The target was a GFA family protein from Lysobacter enzymogenes.

Target sequence: MRTSLARNDVTESAIRGTCHCGTVEIVLATFPSTITECNCSLCRRYGVLWAYVEADQVLELPDPGLTDAYAWNGQNVDFLRCRDCGCITHWVPRKKGRTSRGINARIFDPELVAQSKRIFRDGANK

Starting nanobody (VHH), numbered sequentially along the chain: QVQLQESGGGLVQAGSSLRLACAATGSDFSLYIMGWYRQAPGKQRGMVAIINIFGRTHYADSVKGRFTISRDNAKNTVYLQMNSLKPEDTATYYCHARFHPPGSTSLTYFTYWGQGTQVTVSS

A model of the two together, with the target as the first chain:
């Protein structure tokens, strides 16, 4: 959580990504060194690169009121997009107790994506 | 630098209305996504409402239909009209500003919080 009041200001180490219109913001403690390109039916249509993180690496996720959800493929996760501009931002697990998150790496500074190792995942053969 | 000052809080009965205001100084207010957040004792701070630089508004489910956020860029002020108040709305309400110029994909991050104004709703 940002802790500065009244005149502050910048959290120097946090890694921040936003949808195009800025309504949705996601804040990570660190940016993963790997990002995943998945070829499954949904992911190839989204065109996203996934940064997989655990919940304790996520400093801020948007309030549910800022996003719309789509659930597919056994309905294990909610795929979230900005309610205003439509950008795909992340997924969260539907099942209680799961702590993994997928964050759309492309909502962050392109230099972070360029520095990360790209991994291919064959989701289409599931 | 942006400074934010909230006003309009107080103690009211359930079913009453209050109007919060947040006056911003020190920058061009029109380039900021403005919001109201609240924190009750023992709970995490949560979003109540935001209004983006294009004027589009978004609300937490718990306040939809009862609360309205608006902004007056000429006065550098954002408002929260709170109707049909419930005891569960009791919290400290914070104004929040986040810099987001149109078209930016790389974030020079500027965010500011007000000092908060107390809203207490008795049954």
């Amino acid at each position: 959580m940002r802790t500065s009041l009244a005149r502050n200001d910048v959290t120097e180490s946090a890694i921040r990504g936003t949808c195009h219109c800025g309504t949705v913001e996601i804040v990570l403690a660190t940016f993963p060194s790997t990002i995943t390109e998945c070829n499954c039916s949904l992911c190839r249509r989204y065109g996203v690169l996934w940064a997989y993180v655990e919940a304790d690496q996520v400093l801020e996720l948007p309030d549910p009121g800022l996003t719309d959800a789509y659930a597919w493929n056994g309905q294990n996760v909610d795929f979230l997009r900005c309610r205003d501009c439509g950008c795909i931002t992340h997924w969260v697990p539907r099942k209680k107790g799961r702590t993994s998150r997928g964050i759309n790496a492309r909502i962050f500074d392109p230099e972070l994506v360029a520095q990360s190792k790209r991994i291919f995942r064959d989701g289409a053969n599931k | 630098q942006v400074q934010l000052q909230e006003s309009g809080g107080g103690l009211v009965q359930a079913g009453s209305s209050l109007r919060l205001a947040c006056a911003a100084t020190g920058s061009d207010f029109s380039l900021y996504i403005m919001g109201w957040y609240r924190q009750a004792p023992g709970k995490q701070r949560g979003m109540v409402a935001i209004i983006n630089i294009f004027g589009r508004t978004h609300y937490a489910d718990s306040v939809k239909g009862r609360f309205t956020i608006s902004r007056d860029n000429a006065k550098n002020t954002v408002y929260l009209q709170m109707n049909s108040l419930k005891p569960e709305d009791t919290a400290t309400y914070y104004c929040h500003a986040r810099f987001h110029p149109p078209g930016s994909t790389s974030l020079t991050y500027f965010t500011y919080w007000g000092q908060g104004t107390q809203v207490t709703v008795s049954s």

All structures and changes in binding reported here were computed, not measured.

## Trial 1

Introduced into the binder, I33->W and Y109->D gave a weaker predicted affinity. In the baseline, I33 in CDR1 packed against target G22, and Y109 in CDR3 against target R16. The variant had no reliable pose. Tryptophan may have crowded the glycine, or aspartate may have been a poor replacement for the ring despite its complementary charge.

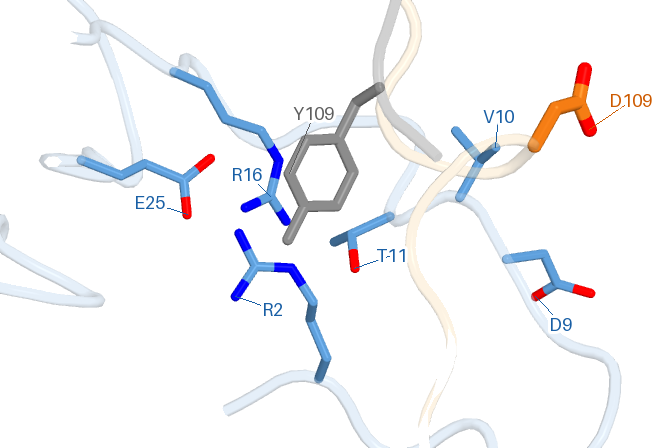
Y109->D overlaid on the baseline pose near target R16 and E25, with the old side chain gray, the new one orange and target residues blue. Only one of the repeated predictions is pictured each time, with dashes for its possible hydrogen bonds; the description keeps to bonds found in a majority of the models.

## Trial 2

Against the target, R98->Y with F110->V, both in CDR3, made for a poorer predicted binder. R98 had formed a salt bridge with target E25 and a hydrogen bond to the G22 backbone, whereas F110 had no persistent contact. The variant could not be placed with confidence. Loss of the charge pair was a plausible cause.

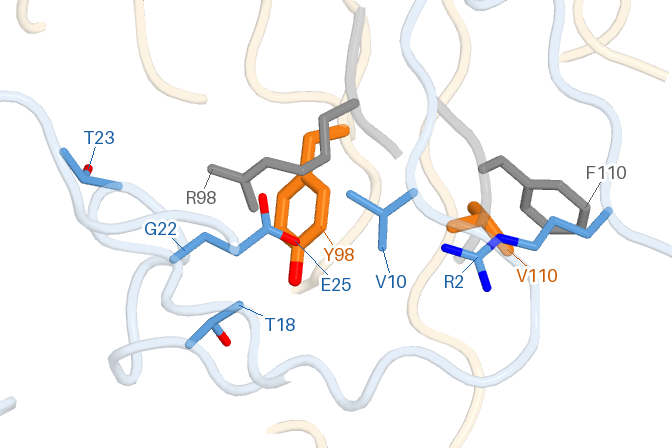
R98->Y and F110->V with target T18, G22, T23 and E25.

## Trial 3

The CDR3 substitutions G103->L and Y109->E appeared unfavorable to predicted binding, and left the pose uncertain. G103 had made no steady contact, but replacing a glycine can restrict a loop's shape. As in trial 1, an acid in place of the tyrosine that lay against target R16 brought no evident benefit.

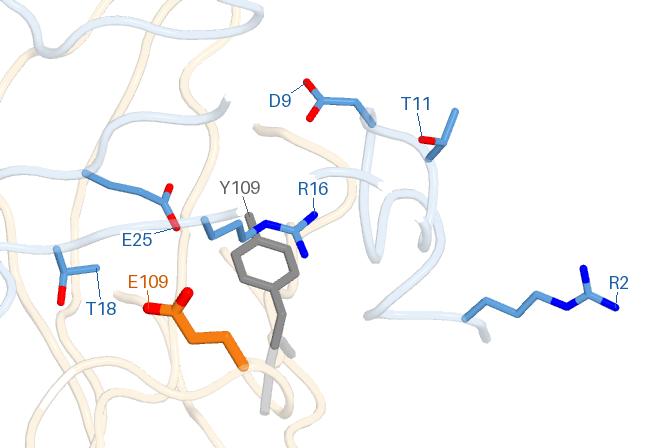
Y109->E with target R16, T18 and E25.

## Trial 4

N52->S, G103->Y and S106->F together amounted to a predicted loss for binding. N52 in CDR2 had hydrogen-bonded to target D84, which the shorter serine might not reach. The other substitutions added rings at CDR3 positions without stable contacts. No dependable pose emerged to distinguish these effects.

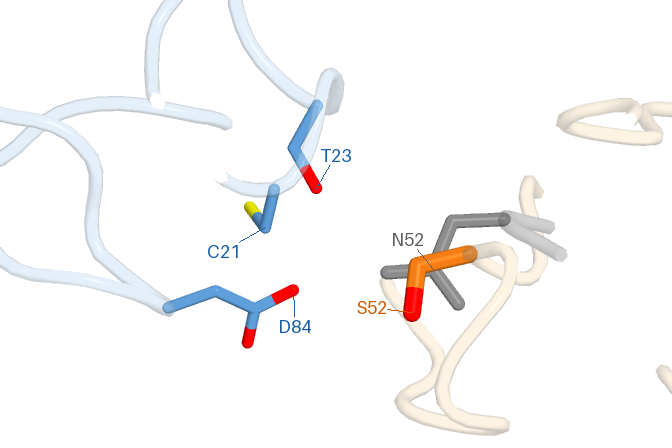
N52->S with target C21, T23 and D84.

## Trial 5

With I50->S, T111->Y and Y112->T, the binder's predicted affinity was compromised and its placement unresolved. I50 in CDR2 had packed on target T23 and the helical L66, a nonpolar contact that serine would probably fill poorly. In CDR3, T111 had only grazed target N8 and D9, and Y112 target R7.

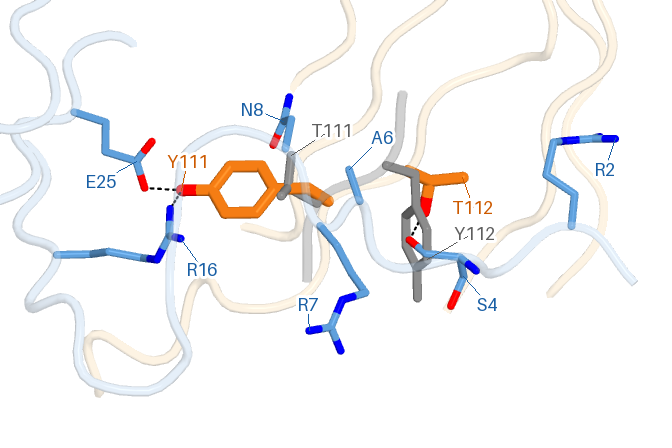
T111->Y and Y112->T with target R7, N8 and R16.

## Trial 6

I33->S with T111->Y made for a weaker binder in the prediction, again without a reliable pose. Serine removed most of the nonpolar surface that had covered target G22, while tyrosine added bulk at the edge of the interface. Either could have been responsible.

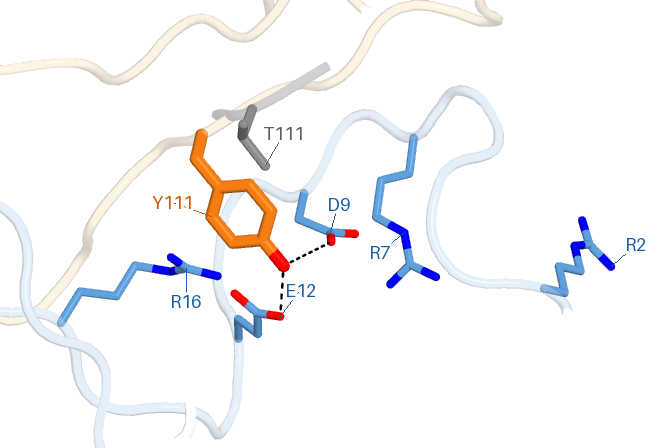
T111->Y with target R7, D9 and R16.

## Trial 7

Placed in the baseline, H58->K and Y112->E seemed detrimental to modelled binding. H58 in CDR2 had rested against target T23 and L66, and a flexible, charged lysine may have suited that surface less well. Glutamate at 112 offered a potential partner for target R7, but the complex was too uncertain to show any such pairing.

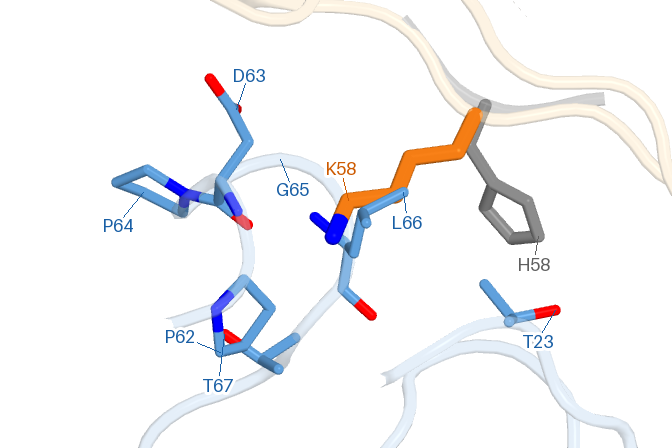
H58->K overlaid on the baseline pose near target T23, D63 and L66.

## Trial 8

R56->Q with Y109->F was, by prediction, a loss for binding, and yielded no trustworthy pose. Glutamine could not preserve the salt bridge between R56 in CDR2 and target D84. Phenylalanine retained the ring that had met target R16 but lacked the hydroxyl. The lost charge seemed the likelier cause, although it was not tested alone.

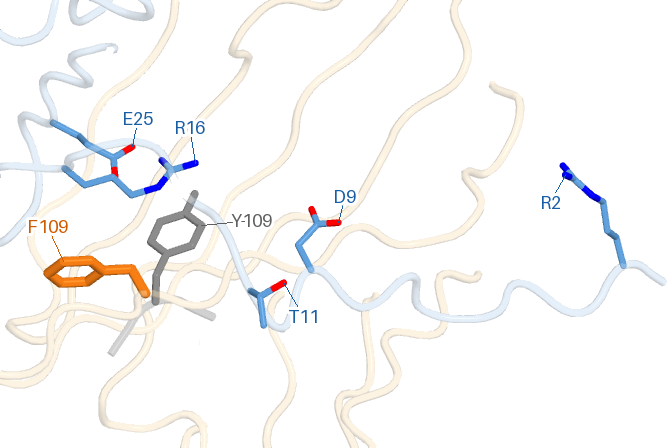
Y109->F with target R16 and E25.

## Trial 9

Introduced into CDR3, P101->D and F110->L gave a greatly improved predicted affinity. Neither position made steady contact with the target before or after. However, binder P102 gained a backbone hydrogen bond to target H20, and binder L107 gained one to target D109. The substitutions may therefore have let the loop settle into a better-fitting shape. Both were carried into the new baseline.

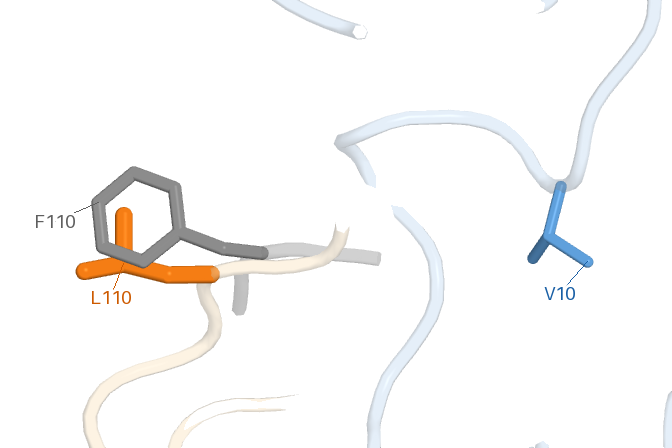
F110->L with target V10.

## Trial 10

Against the target, I50->K and Y112->W made for a worse predicted binder. K50 hydrogen-bonded to the backbone of target T23 but gave up the isoleucine's packing on T23 and L66. W112 gained contact with target A6 and R7, while binder L107 lost its backbone bond to target D109. The new contacts apparently did not compensate for the lost ones.

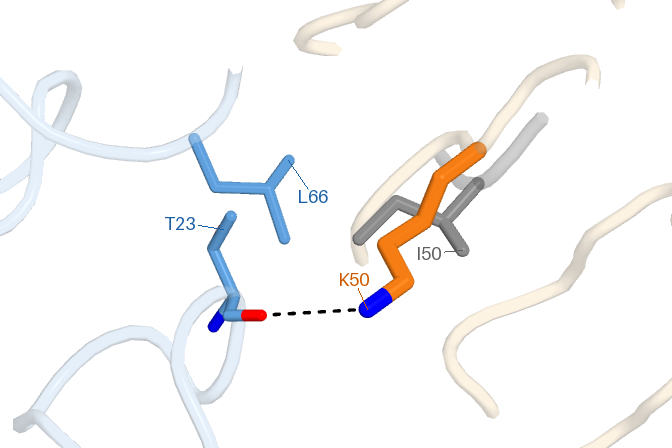
I50->K with target T23 and L66.

## Trial 11

I33->T, N52->I and R98->Q appeared strongly unfavorable to predicted binding, and no credible pose remained. Threonine made the contact with target G22 more polar, isoleucine could not reproduce the hydrogen bonds from N52 to target T23 and D84, and glutamine lacked the charge to pair with target E25. Their individual costs could not be separated.

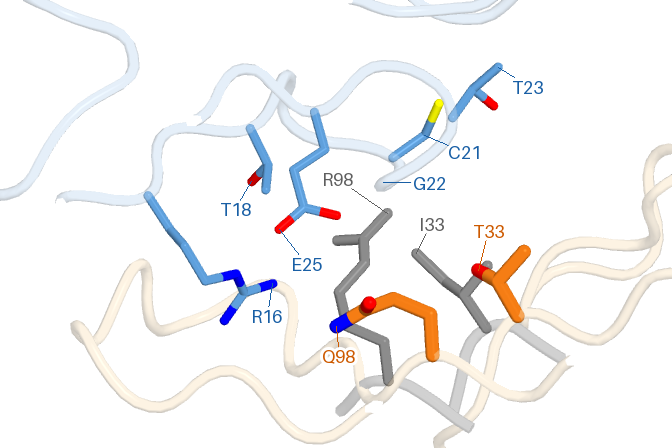
R98->Q and I33->T with target C21, G22, T23 and E25.

## Trial 12

Y59->L, R98->E and P102->N amounted to a large computed loss for binding, with the pose undetermined. Glutamate at 98 would face target E25 with a like charge, probably turning attraction into repulsion. Asparagine may also have loosened CDR3 where P102 bonded to target H20. Y59 in CDR2 had only brushed target G65.

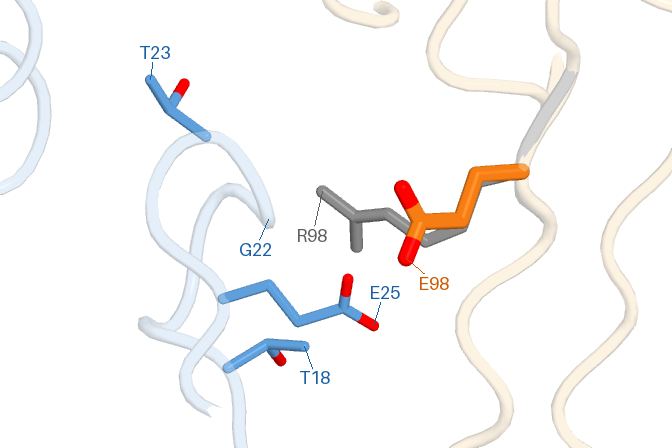
R98->E overlaid on the baseline pose near target G22 and E25.

## Trial 13

With F54->H and P102->V, predicted affinity fell sharply and the binder could not be positioned reliably. F54 in CDR2 had packed on target C21, and histidine offered a smaller, more polar ring. Valine could in principle keep the backbone bond to target H20, but it lacked the proline ring that may have held the backbone in position.

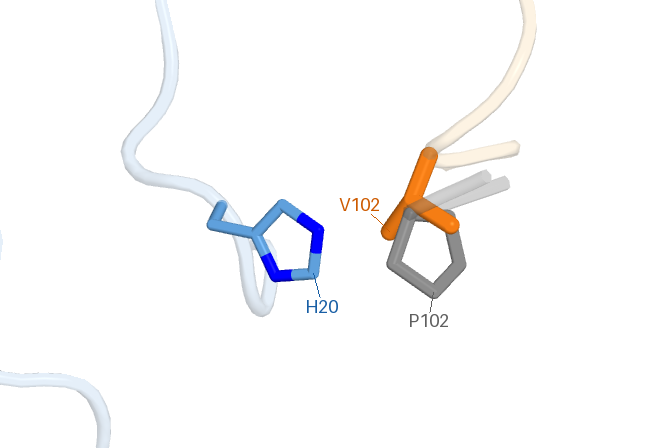
P102->V with target H20.

## Trial 14

F54->L and P102->R made for a much poorer binder in the model. L54 did not maintain the contact with target C21, nor R102 the bond to target H20. Binder I50 also lost its packing on target T23, and binder L107 its bond to target D109. These wider losses suggested that F54, P102 or both helped seat the neighboring loops.

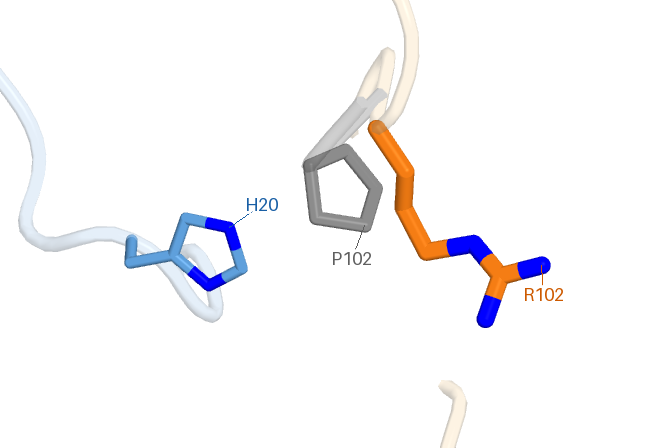
P102->R with target H20.

## Trial 15

Placed in the baseline, I33->V and L107->I seemed favorable to predicted binding. The smaller valine still packed on target G22. Binder I107 kept the leucine's contacts with target G17, F108 and D109, including the backbone bond, and also reached R16. Binder Y109 gained a hydrogen bond to the R16 backbone. The branched isoleucine may have fitted CDR3 more closely to this strand, although the valine could also have contributed. Both substitutions were retained.

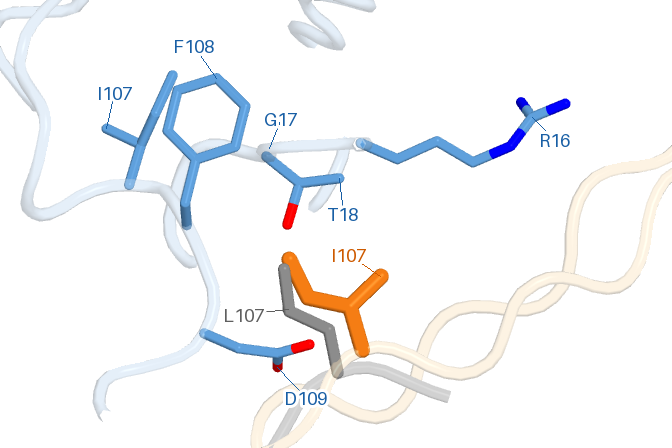
Binder L107->I with target R16, G17, F108 and D109.

## Trial 16

R98->Y with T111->S was a major predicted loss for binding. Y98 packed on target T18 and E25, but without the arginine's salt bridge or its bond to the G22 backbone. S111 remained peripheral. Binder H100 gained a bond to target T18 and P102 packed on H20, yet H100 lost C21, and binder I107 lost G17 and its bond to D109. Arginine thus appeared to anchor CDR3 in a way that aromatic packing could not.

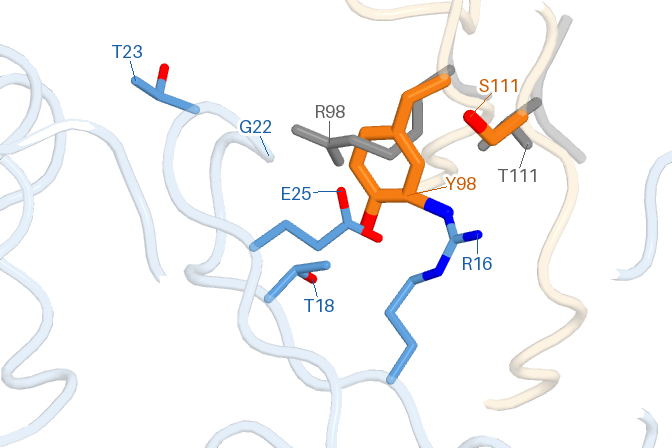
R98->Y and T111->S with target R16, T18, G22 and E25.

## Trial 17

Introduced into the binder, N52->F and Y109->A gave a severely compromised predicted affinity. F52 packed on target T23 and L66 in place of hydrogen-bonding to T23 and D84. A109 scarcely reached target R16, losing the tyrosine's backbone bond and its packing on I15 and R16.

The pose shifted. Binder V33 left target G22, and framework M47 left D63 and L66. Although binder H58 gained a bond to target D63, binder R56 came against the like-charged R83. The original residues may have helped fix the binder's orientation.

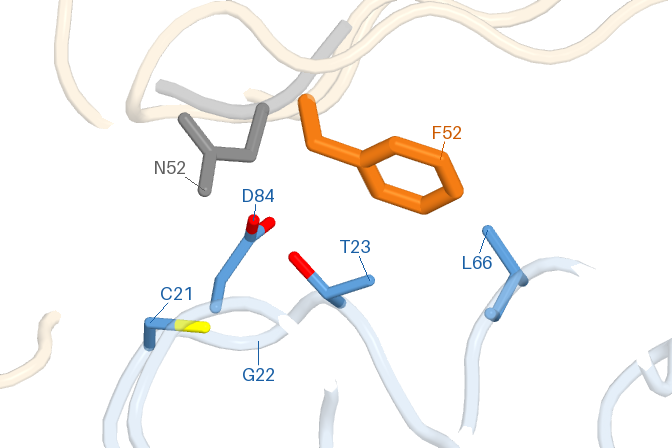
N52->F with target T23, L66 and D84.

## Trial 18

Against the target, the CDR2 substitutions I50->L, T57->A and H58->Q made for a better predicted binder and were retained. L50 preserved the packing on target T23 and L66, and position 57 had no steady contact in either form. Q58 kept contact with target L66 and R83 but lost the histidine's contacts with T23 and D84, including a hydrogen bond to the latter. The contacts did not explain the gain.

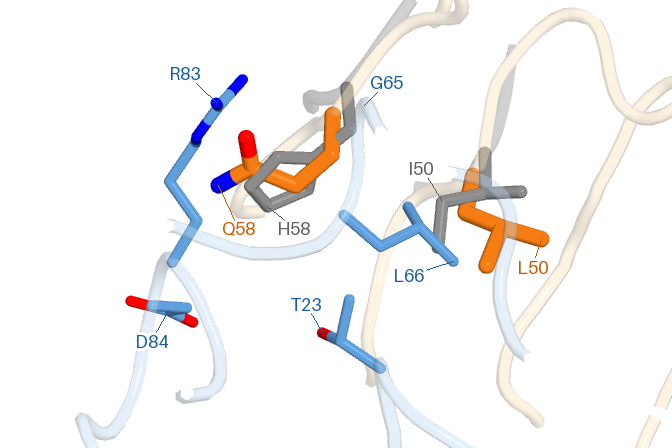
H58->Q and I50->L with target T23, L66, R83 and D84.

## Final design and target preferences

The best design combined I33->V, I50->L, T57->A, H58->Q, P101->D, L107->I and F110->L. It had a confidently modelled interface and was predicted to bind far better than the starting nanobody.

Final sequence: QVQLQESGGGLVQAGSSLRLACAATGSDFSLYVMGWYRQAPGKQRGMVALINIFGRAQYADSVKGRFTISRDNAKNTVYLQMNSLKPEDTATYYCHARFHDPGSTSITYLTYWGQGTQVTVSS

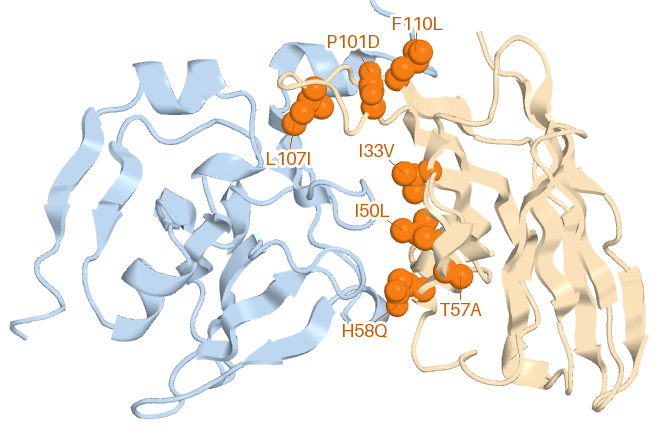
The final complex, with the target pale blue, the binder pale orange and the side chains that differ from the start as orange spheres.

Because substitutions were always made in groups, preferences at individual positions remained inferences. Around the target's H20–T23 loop, the predictions favored a small aliphatic residue at binder position 33 against G22, phenylalanine at 54 against C21 and proline at 102 against H20. Binder H100, which was never varied, hydrogen-bonded to the backbone of this loop. Polar side chains appeared to suit the nearby acids: arginine at 98 for target E25, arginine at 56 for D84, and asparagine at 52 to link T23 and D84.

At target L66, the predictions favored leucine or isoleucine at binder position 50, alongside M47 and Q58. Toward target R16, G17, F108 and D109, they favored isoleucine at 107 and tyrosine at 109. The largest predicted gain came with D101 and L110, which probably acted through the shape of CDR3.

The predictions argued against replacing binder R98, N52, P102 or Y109, and against polar or bulky residues at 33 and serine or lysine at 50. Acids introduced near target arginines and larger rings at 111 or 112 appeared only in designs predicted to bind less well.